# Nanobody variants against a Listeriaceae PglD N-terminal domain-containing protein

The target was a PglD N-terminal domain-containing protein from Listeriaceae.

Target sequence: MKNVIIVGAGGHSKVAQECIQQQGEYKIVGILDNKFTAYEKIGEQFYAPFTDFEQFKNETDYWFIAIGDNKVRAKVAEQLGDVAYATIIHPTAIVSQTATIEPGSIIMPVTVIQPDAIVGRHTIINTGAIIEHDVIISESAHISPRATITGGVKIGTCVHVGAAAVVNPQVQLGDYSIIGAGAVVTANTEPHQTYVGIPARKLEK

Starting nanobody, numbered sequentially along the chain: QLQLVESGGGLVQAGGSMRLSCAASRNIRDDPVGWHRQAPGKQRELVAKISLAGIGSADSVKGRFTISRDNTKNTVYLQMNSLKVEDTAVYYCAAVDFSELEYYWGQGTQVTVSS

Predicted starting complex, target first:
Amino acid sequence: MKNVIIVGAGGHSKVAQECIQQQGEYKIVGILDNKFTAYEKIGEQFYAPFTDFEQFKNETDYWFIAIGDNKVRAKVAEQLGDVAYATIIHPTAIVSQTATIEPGSIIMPVTVIQPDAIVGRHTIINTGAIIEHDVIISESAHISPRATITGGVKIGTCVHVGAAAVVNPQVQLGDYSIIGAGAVVTANTEPHQTYVGIPARKLEK
Amino acid sequence: QLQLVESGGGLVQAGGSMRLSCAASRNIRDDPVGWHRQAPGKQRELVAKISLAGIGSADSVKGRFTISRDNTKNTVYLQMNSLKVEDTAVYYCAAVDFSELEYYWGQGTQVTVSS
């Protein structure tokens, strides 16, 4: 079993840790978060401030960043540098053999990833999301629970697609765009903008 | 724009071996790359892939085809062993460019396996 150190000890981390345990490929040996003020070992796991991460690079085979905020997750990946990342796939996920899931990503329970889809590094495909054929998702995106990403959609870096949103075929979502929960996206989105509603419209202000 | 150039195809006898090369116009060290093939009258199919997540191959070629990459040459290879007549196809390499969110395809190289 491969050792992994988790970065992040918030709400998303609880879900990620359970998924890792159910996958059964990694042993969590440590959890780093700056809310921990000093090294402490409790049972088989240690806890330490994230700022101490350099001390632990030889203590693990893999890292995993269990932080829900896309920009924070991407920043932590930059700070860790050249390390190996775990790829977390829940046993109930249905992942096509022709799909590619890049390291550092997590595929939550009851998800479907269809043929030729590509999920970039450090991306969260959350509970019950559907990723249709030929979708390309860049790094550090978050596809929220029950979102439906239809065929050929292209999703830029750090995009957040809200819970139960639908993105129409072939649409491209610009980097850092945010799609509100339940939205139906019918046209490409501009980078760094928020879109809400049915059909989704750019949120002014 | 990423350019991919396949080479190494040609005529080979059944049971023989052949190595295809896919040269990229820039560094693709981390990018997912796949070899696909299209036989006459059939849909294009993925036969092997390589990415940071590892290596995969289609069941029809498992144990016979091996994908690899040489990052010093920006080149991905497909080693094909124990070739069968049904492996006859045009072979394409394809790579994902995450910065442009596109697949880029080579022009293809013909592989013909004679009995």

All structures and changes in binding described here were computed, and none was checked by experiment.

## K49I

The K49I mutant was predicted to have far lower affinity than the starting design, which remained the current lead. Binder K49, in CDR2, had hydrogen-bonded to the backbone of target Q97 and A99. The mutant could not be placed reliably on the target, plausibly because isoleucine lacks both the reach and the amino group needed for those bonds.

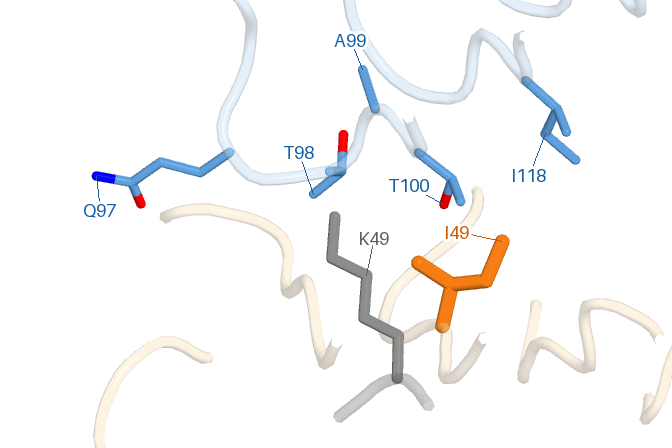
K49I near target Q97, A99 and T100, with the old side chain in gray, the new one in orange and target residues in blue. Each close-up shows one of several predicted models, with close polar atoms joined by dashes; the description keeps to bonds found in a majority of the models.

## S51N

The S51N mutant was expected to bind more loosely than the current lead and was set aside. Binder S51, in CDR2, had only grazed target T100 and E102. The position of the asparagine was uncertain, but its larger amide may have fitted poorly beside this target loop.

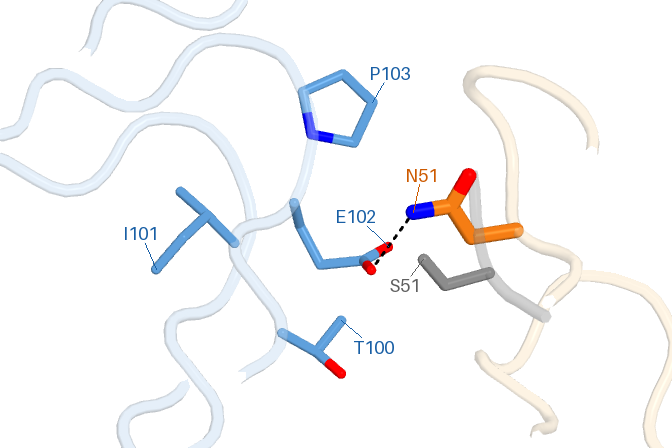
S51N beside target T100, I101, E102 and P103.

## S51N + L101M

With S51N + L101M, the modelled grip on the target loosened greatly, and neither edit was kept. Binder L101, in CDR3, had packed against target K154 and I155, with a backbone hydrogen bond to K154. No dependable complex emerged. The pair fared worse than S51N alone, suggesting that the long, flexible methionine added a penalty of its own.

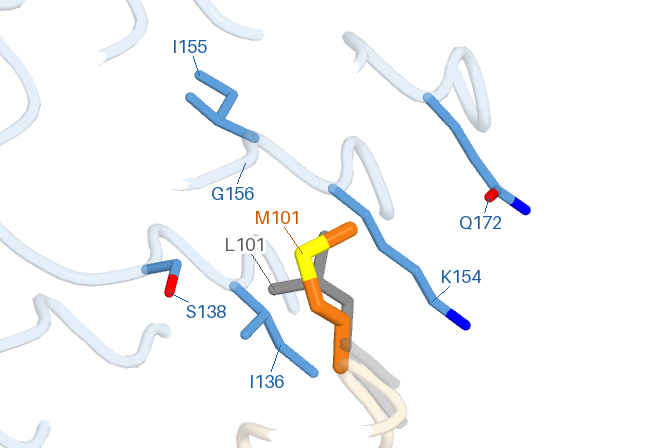
L101M among target I136, S138, K154 and I155.

## L101F

Once L101F was made, the binder was predicted to hold the target far more loosely than the current lead did. The mutant's contacts could not be established. A rigid aromatic ring was probably too bulky for the space that leucine had occupied against target K154 and I155.

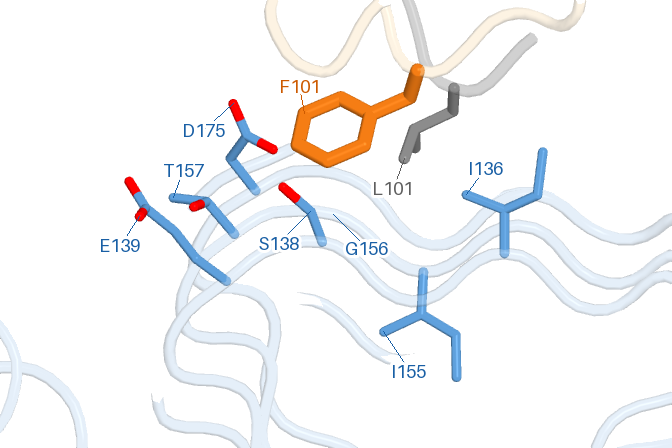
L101F laid onto the earlier design's pose, near target I136, S138, I155 and G156.

## S51R

For the S51R mutant, computed affinity fell sharply relative to the current lead. Arginine might in principle have paired with target E102, which the serine had brushed, but no trustworthy binding mode supported this. As with asparagine, added size seemed the likelier influence.

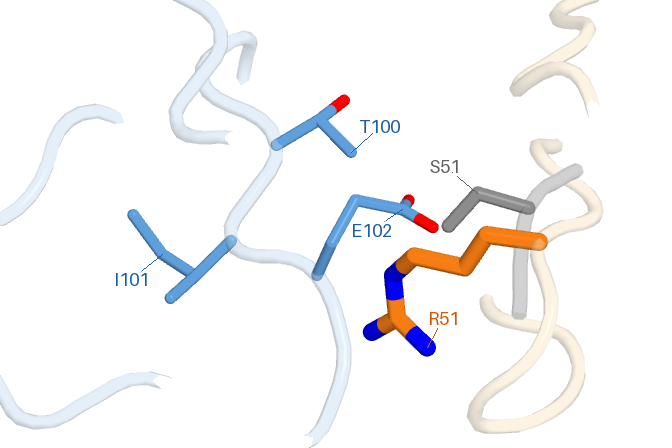
S51R beside target T100, I101 and E102.

## L52Y

The L52Y mutant showed lower predicted affinity than the current lead. Binder L52, in CDR2, had rested against target E102 and P103. Tyrosine's placement was unresolved, although its flat, polar-tipped ring may have matched that surface less well than leucine did.

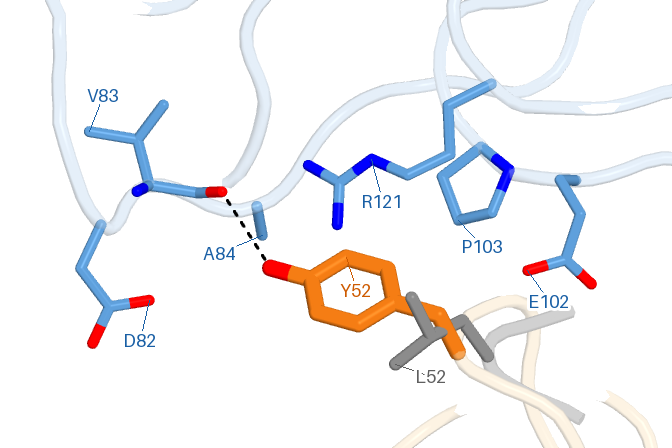
L52Y with nearby target residues, including E102, P103 and R121.

## A53K + Y103E

The A53K + Y103E mutant was expected to be a much looser binder than the current lead. Binder A53, in CDR2, had lightly touched target I101 and P103. Binder Y103, in CDR3, had hydrogen-bonded to the backbone of target D116 and leaned on I136. Both edits introduced charge beside nonpolar residues, a possible cost, but without a reliable structure or separate mutants neither could be singled out.

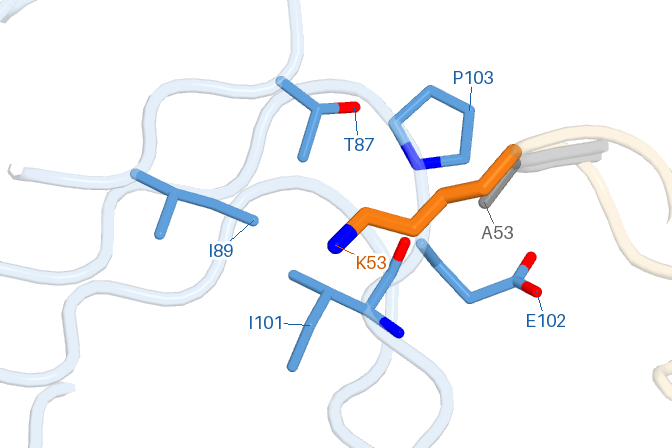
A53K superimposed on the earlier design's pose, near target I101, E102 and P103.

## S51F

The predicted grip of the S51F mutant was far looser than that of the current lead. No credible arrangement showed where the ring would sit. Amide, cationic and aromatic replacements had now all fared worse than serine, which pointed to limited room beside target T100 and E102.

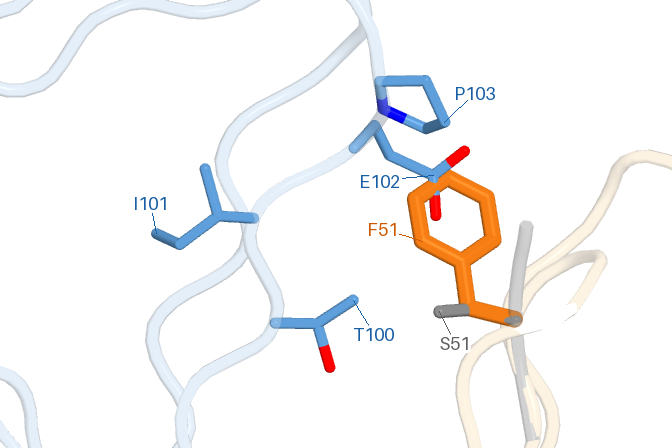
S51F laid onto the earlier design's pose, beside target T100 through P103.

## L52I

Once L52I was introduced, the binder was expected to grip far more loosely than the current lead, which was still the starting design. The bound geometry was uncertain. Because isoleucine matches leucine in size and nonpolar character, branching closer to the backbone may have spoiled the fit against target E102 and P103.

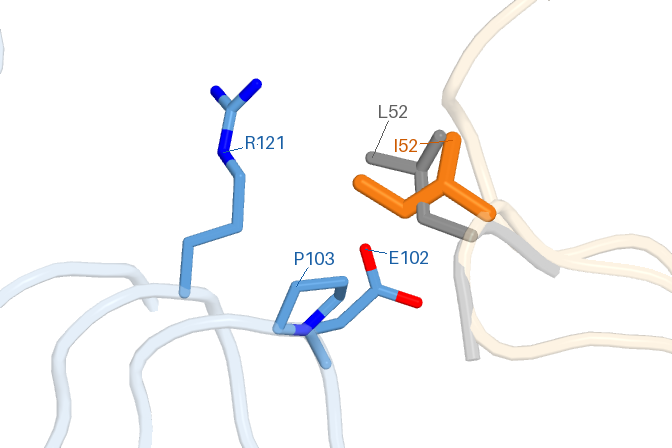
L52I near target E102, P103 and R121.

## L101T

For the L101T mutant, predicted affinity rose greatly, and it became the current lead. Binder T101 gave up the backbone hydrogen bond to target K154 but still packed against K154 and I155. It also contacted target I136 and hydrogen-bonded to S138. Nearby, binder F98 exchanged its packing on target I136 for a backbone hydrogen bond to S138, while binder K49 gained a hydrogen bond to target T100. Set against methionine and phenylalanine, this suggested a compact, partly polar site suited to threonine's methyl and hydroxyl groups.

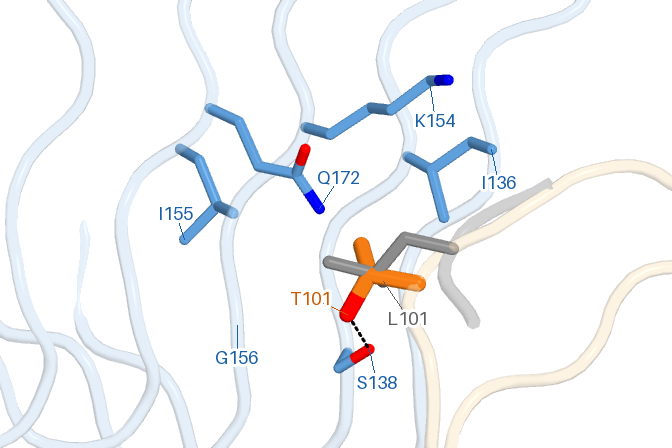
L101T among target I136, S138, K154 and I155.

## D30L + V96I

Adding D30L + V96I sent computed affinity far below that of the current lead, and both edits were dropped. Binder D30, in CDR1, had marginal contact with target E102, while binder V96, in CDR3, sat against target I118. The mutant yielded no reliable complex. Crowding at I118 or an altered CDR1 conformation could have been responsible.

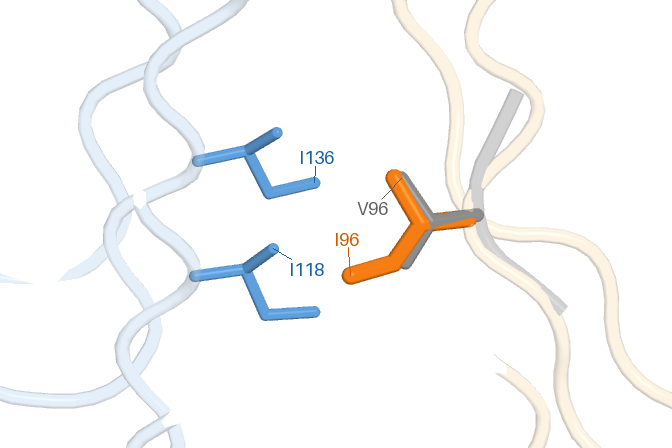
V96I overlaid on the earlier design's pose, with target I118 and I136.

## S51A + F98R

The S51A + F98R mutant was predicted to bind far more loosely than the current lead. In that lead, binder S51 hydrogen-bonded to target E102, and binder F98, in CDR3, lay across target E102, I118, G120 and S138. Alanine removed the hydroxyl, while arginine replaced a broad aromatic surface with a flexible, charged chain. Either could account for the loss, and the new contacts remained undetermined.

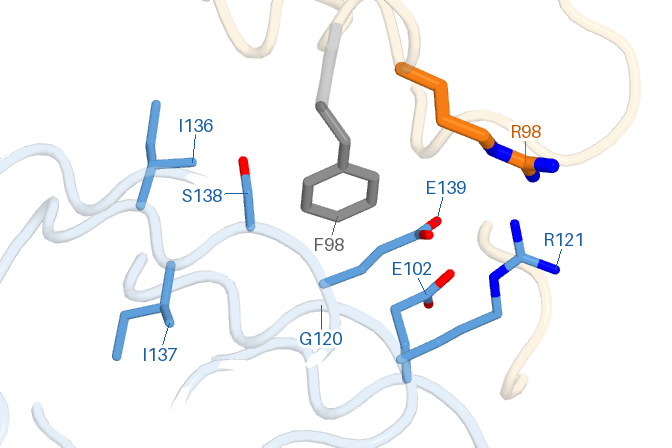
F98R laid onto the earlier design's pose, near target E102, G120, R121 and S138.

## D31N + S99A

With D31N + S99A, the modelled grip tightened, and both edits joined L101T in the current lead. Binder residue 31, in CDR1, had no persistent target contact before or after. Binder residue 99, in CDR3, went from none to a glancing contact with target D175. Elsewhere, binder A53 gained a backbone hydrogen bond to target E102, and binder T101 gained packing against target G156. The edited residues' own contacts did not explain the gain, which may have reflected a change in loop shape from either edit or both.

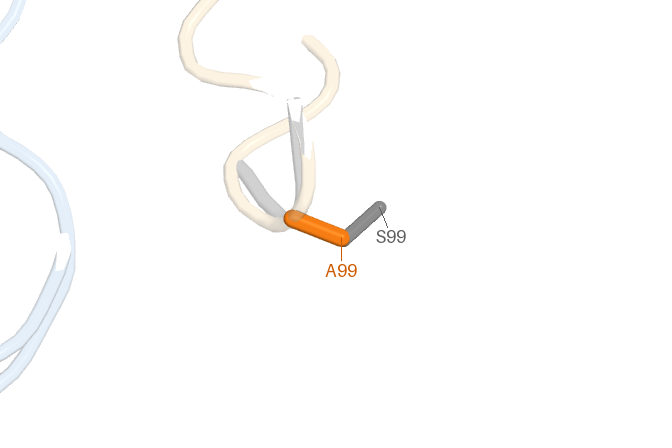
S99A, with no target residue close enough to be drawn.

## Y103R

Once Y103R was made, the binder was predicted to grip more tightly than the current lead, and the edit was carried forward. Binder Y103 had by then been packing against target I118 and I136. Arginine instead formed a salt bridge with target D134 and a hydrogen bond to the backbone of D116. Its long, cationic side chain apparently gained enough at this acidic patch to outweigh the lost packing and a lost hydrogen bond between binder K49 and target T100.

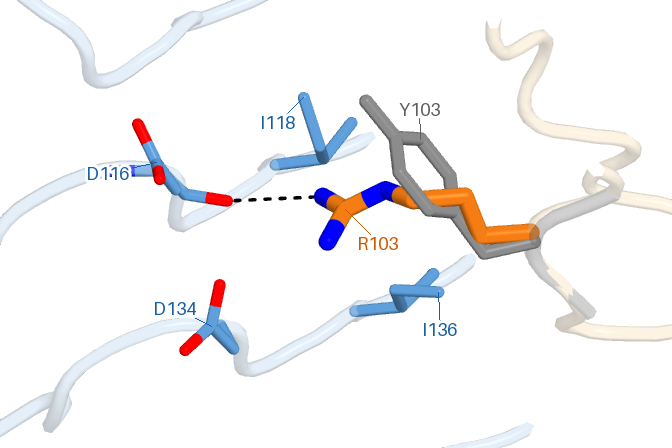
Y103R with target D116, I118, D134 and I136.

## L52T

For the L52T mutant, predicted affinity fell relative to the current lead, so leucine was retained. Binder L52 had packed against target P103 and R121 and made a backbone hydrogen bond to target E102. Threonine still touched P103 and hydrogen-bonded to that glutamate, but the R121 contact disappeared, as did the backbone bond from binder A53. Together with tyrosine and isoleucine, this suggested that leucine's particular length and shape mattered.

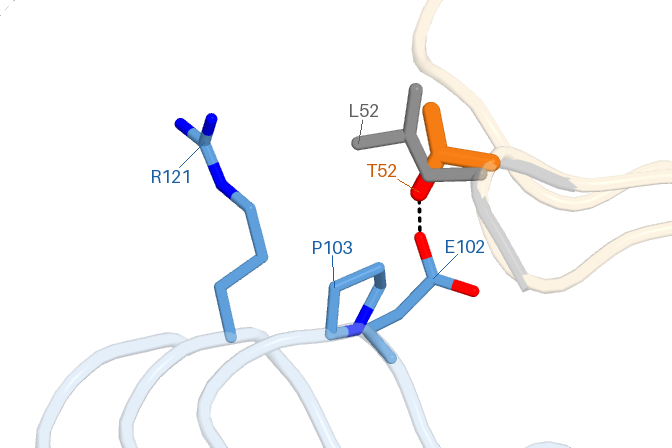
L52T near target E102, P103 and R121.

## P32S + E102Y

The P32S + E102Y mutant had far lower computed affinity than the current lead and was not kept. Binder P32, in CDR1, had packed against target I118, and binder E102, in CDR3, had formed a salt bridge with target K154. No dependable structure was obtained. Serine may have made CDR1 more flexible, and tyrosine could not preserve the charge pair, but the two effects were not separated.

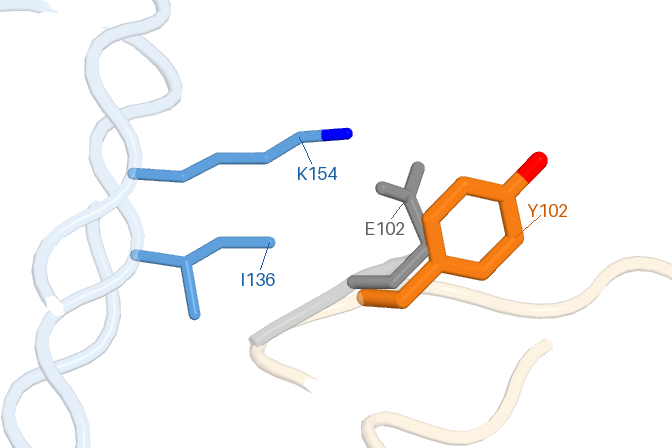
Binder edit E102Y near target I136 and K154.

## Final design and target preferences

The best design carried D31N + S99A + L101T + Y103R and was predicted to bind far more tightly than the starting nanobody, with a confidently modelled interface.

Final sequence: QLQLVESGGGLVQAGGSMRLSCAASRNIRDNPVGWHRQAPGKQRELVAKISLAGIGSADSVKGRFTISRDNTKNTVYLQMNSLKVEDTAVYYCAAVDFAETERYWGQGTQVTVSS

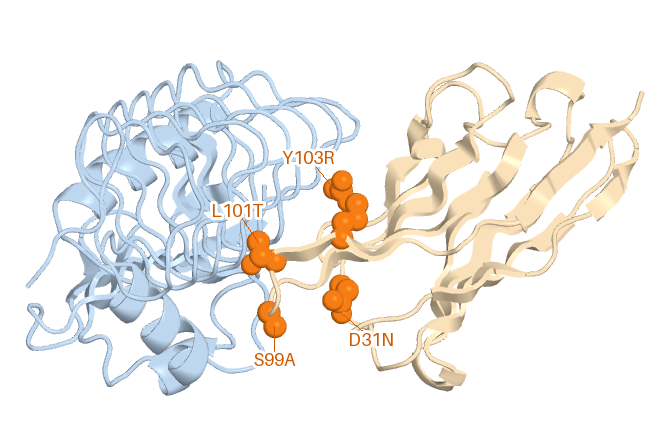
The final complex, with the target in pale blue, the binder in pale orange and side chains that differ from the start as orange spheres.

The predictions favored a binder that met the target's loops mainly through CDR2 and CDR3. In CDR2, they favored lysine at 49 to reach the backbone of target Q97 and A99, a small serine at 51 to bond with target E102, and leucine at 52 against target P103 and R121. In CDR3, single edits supported a compact threonine at 101 beside target S138 and a long, positive arginine at 103 facing target D134.

Evidence elsewhere was less direct. The modelled interface retained nonpolar binder P32, V96 and F98 around target I118, framework L46 against target T98, and acidic binder E102 opposite target K154. D31N and S99A were favored only as a pair. The predictions argued against swapping the amino group at binder position 49 for a hydrophobic side chain, reshaping the leucine at 52, or adding bulk at 51 or 101.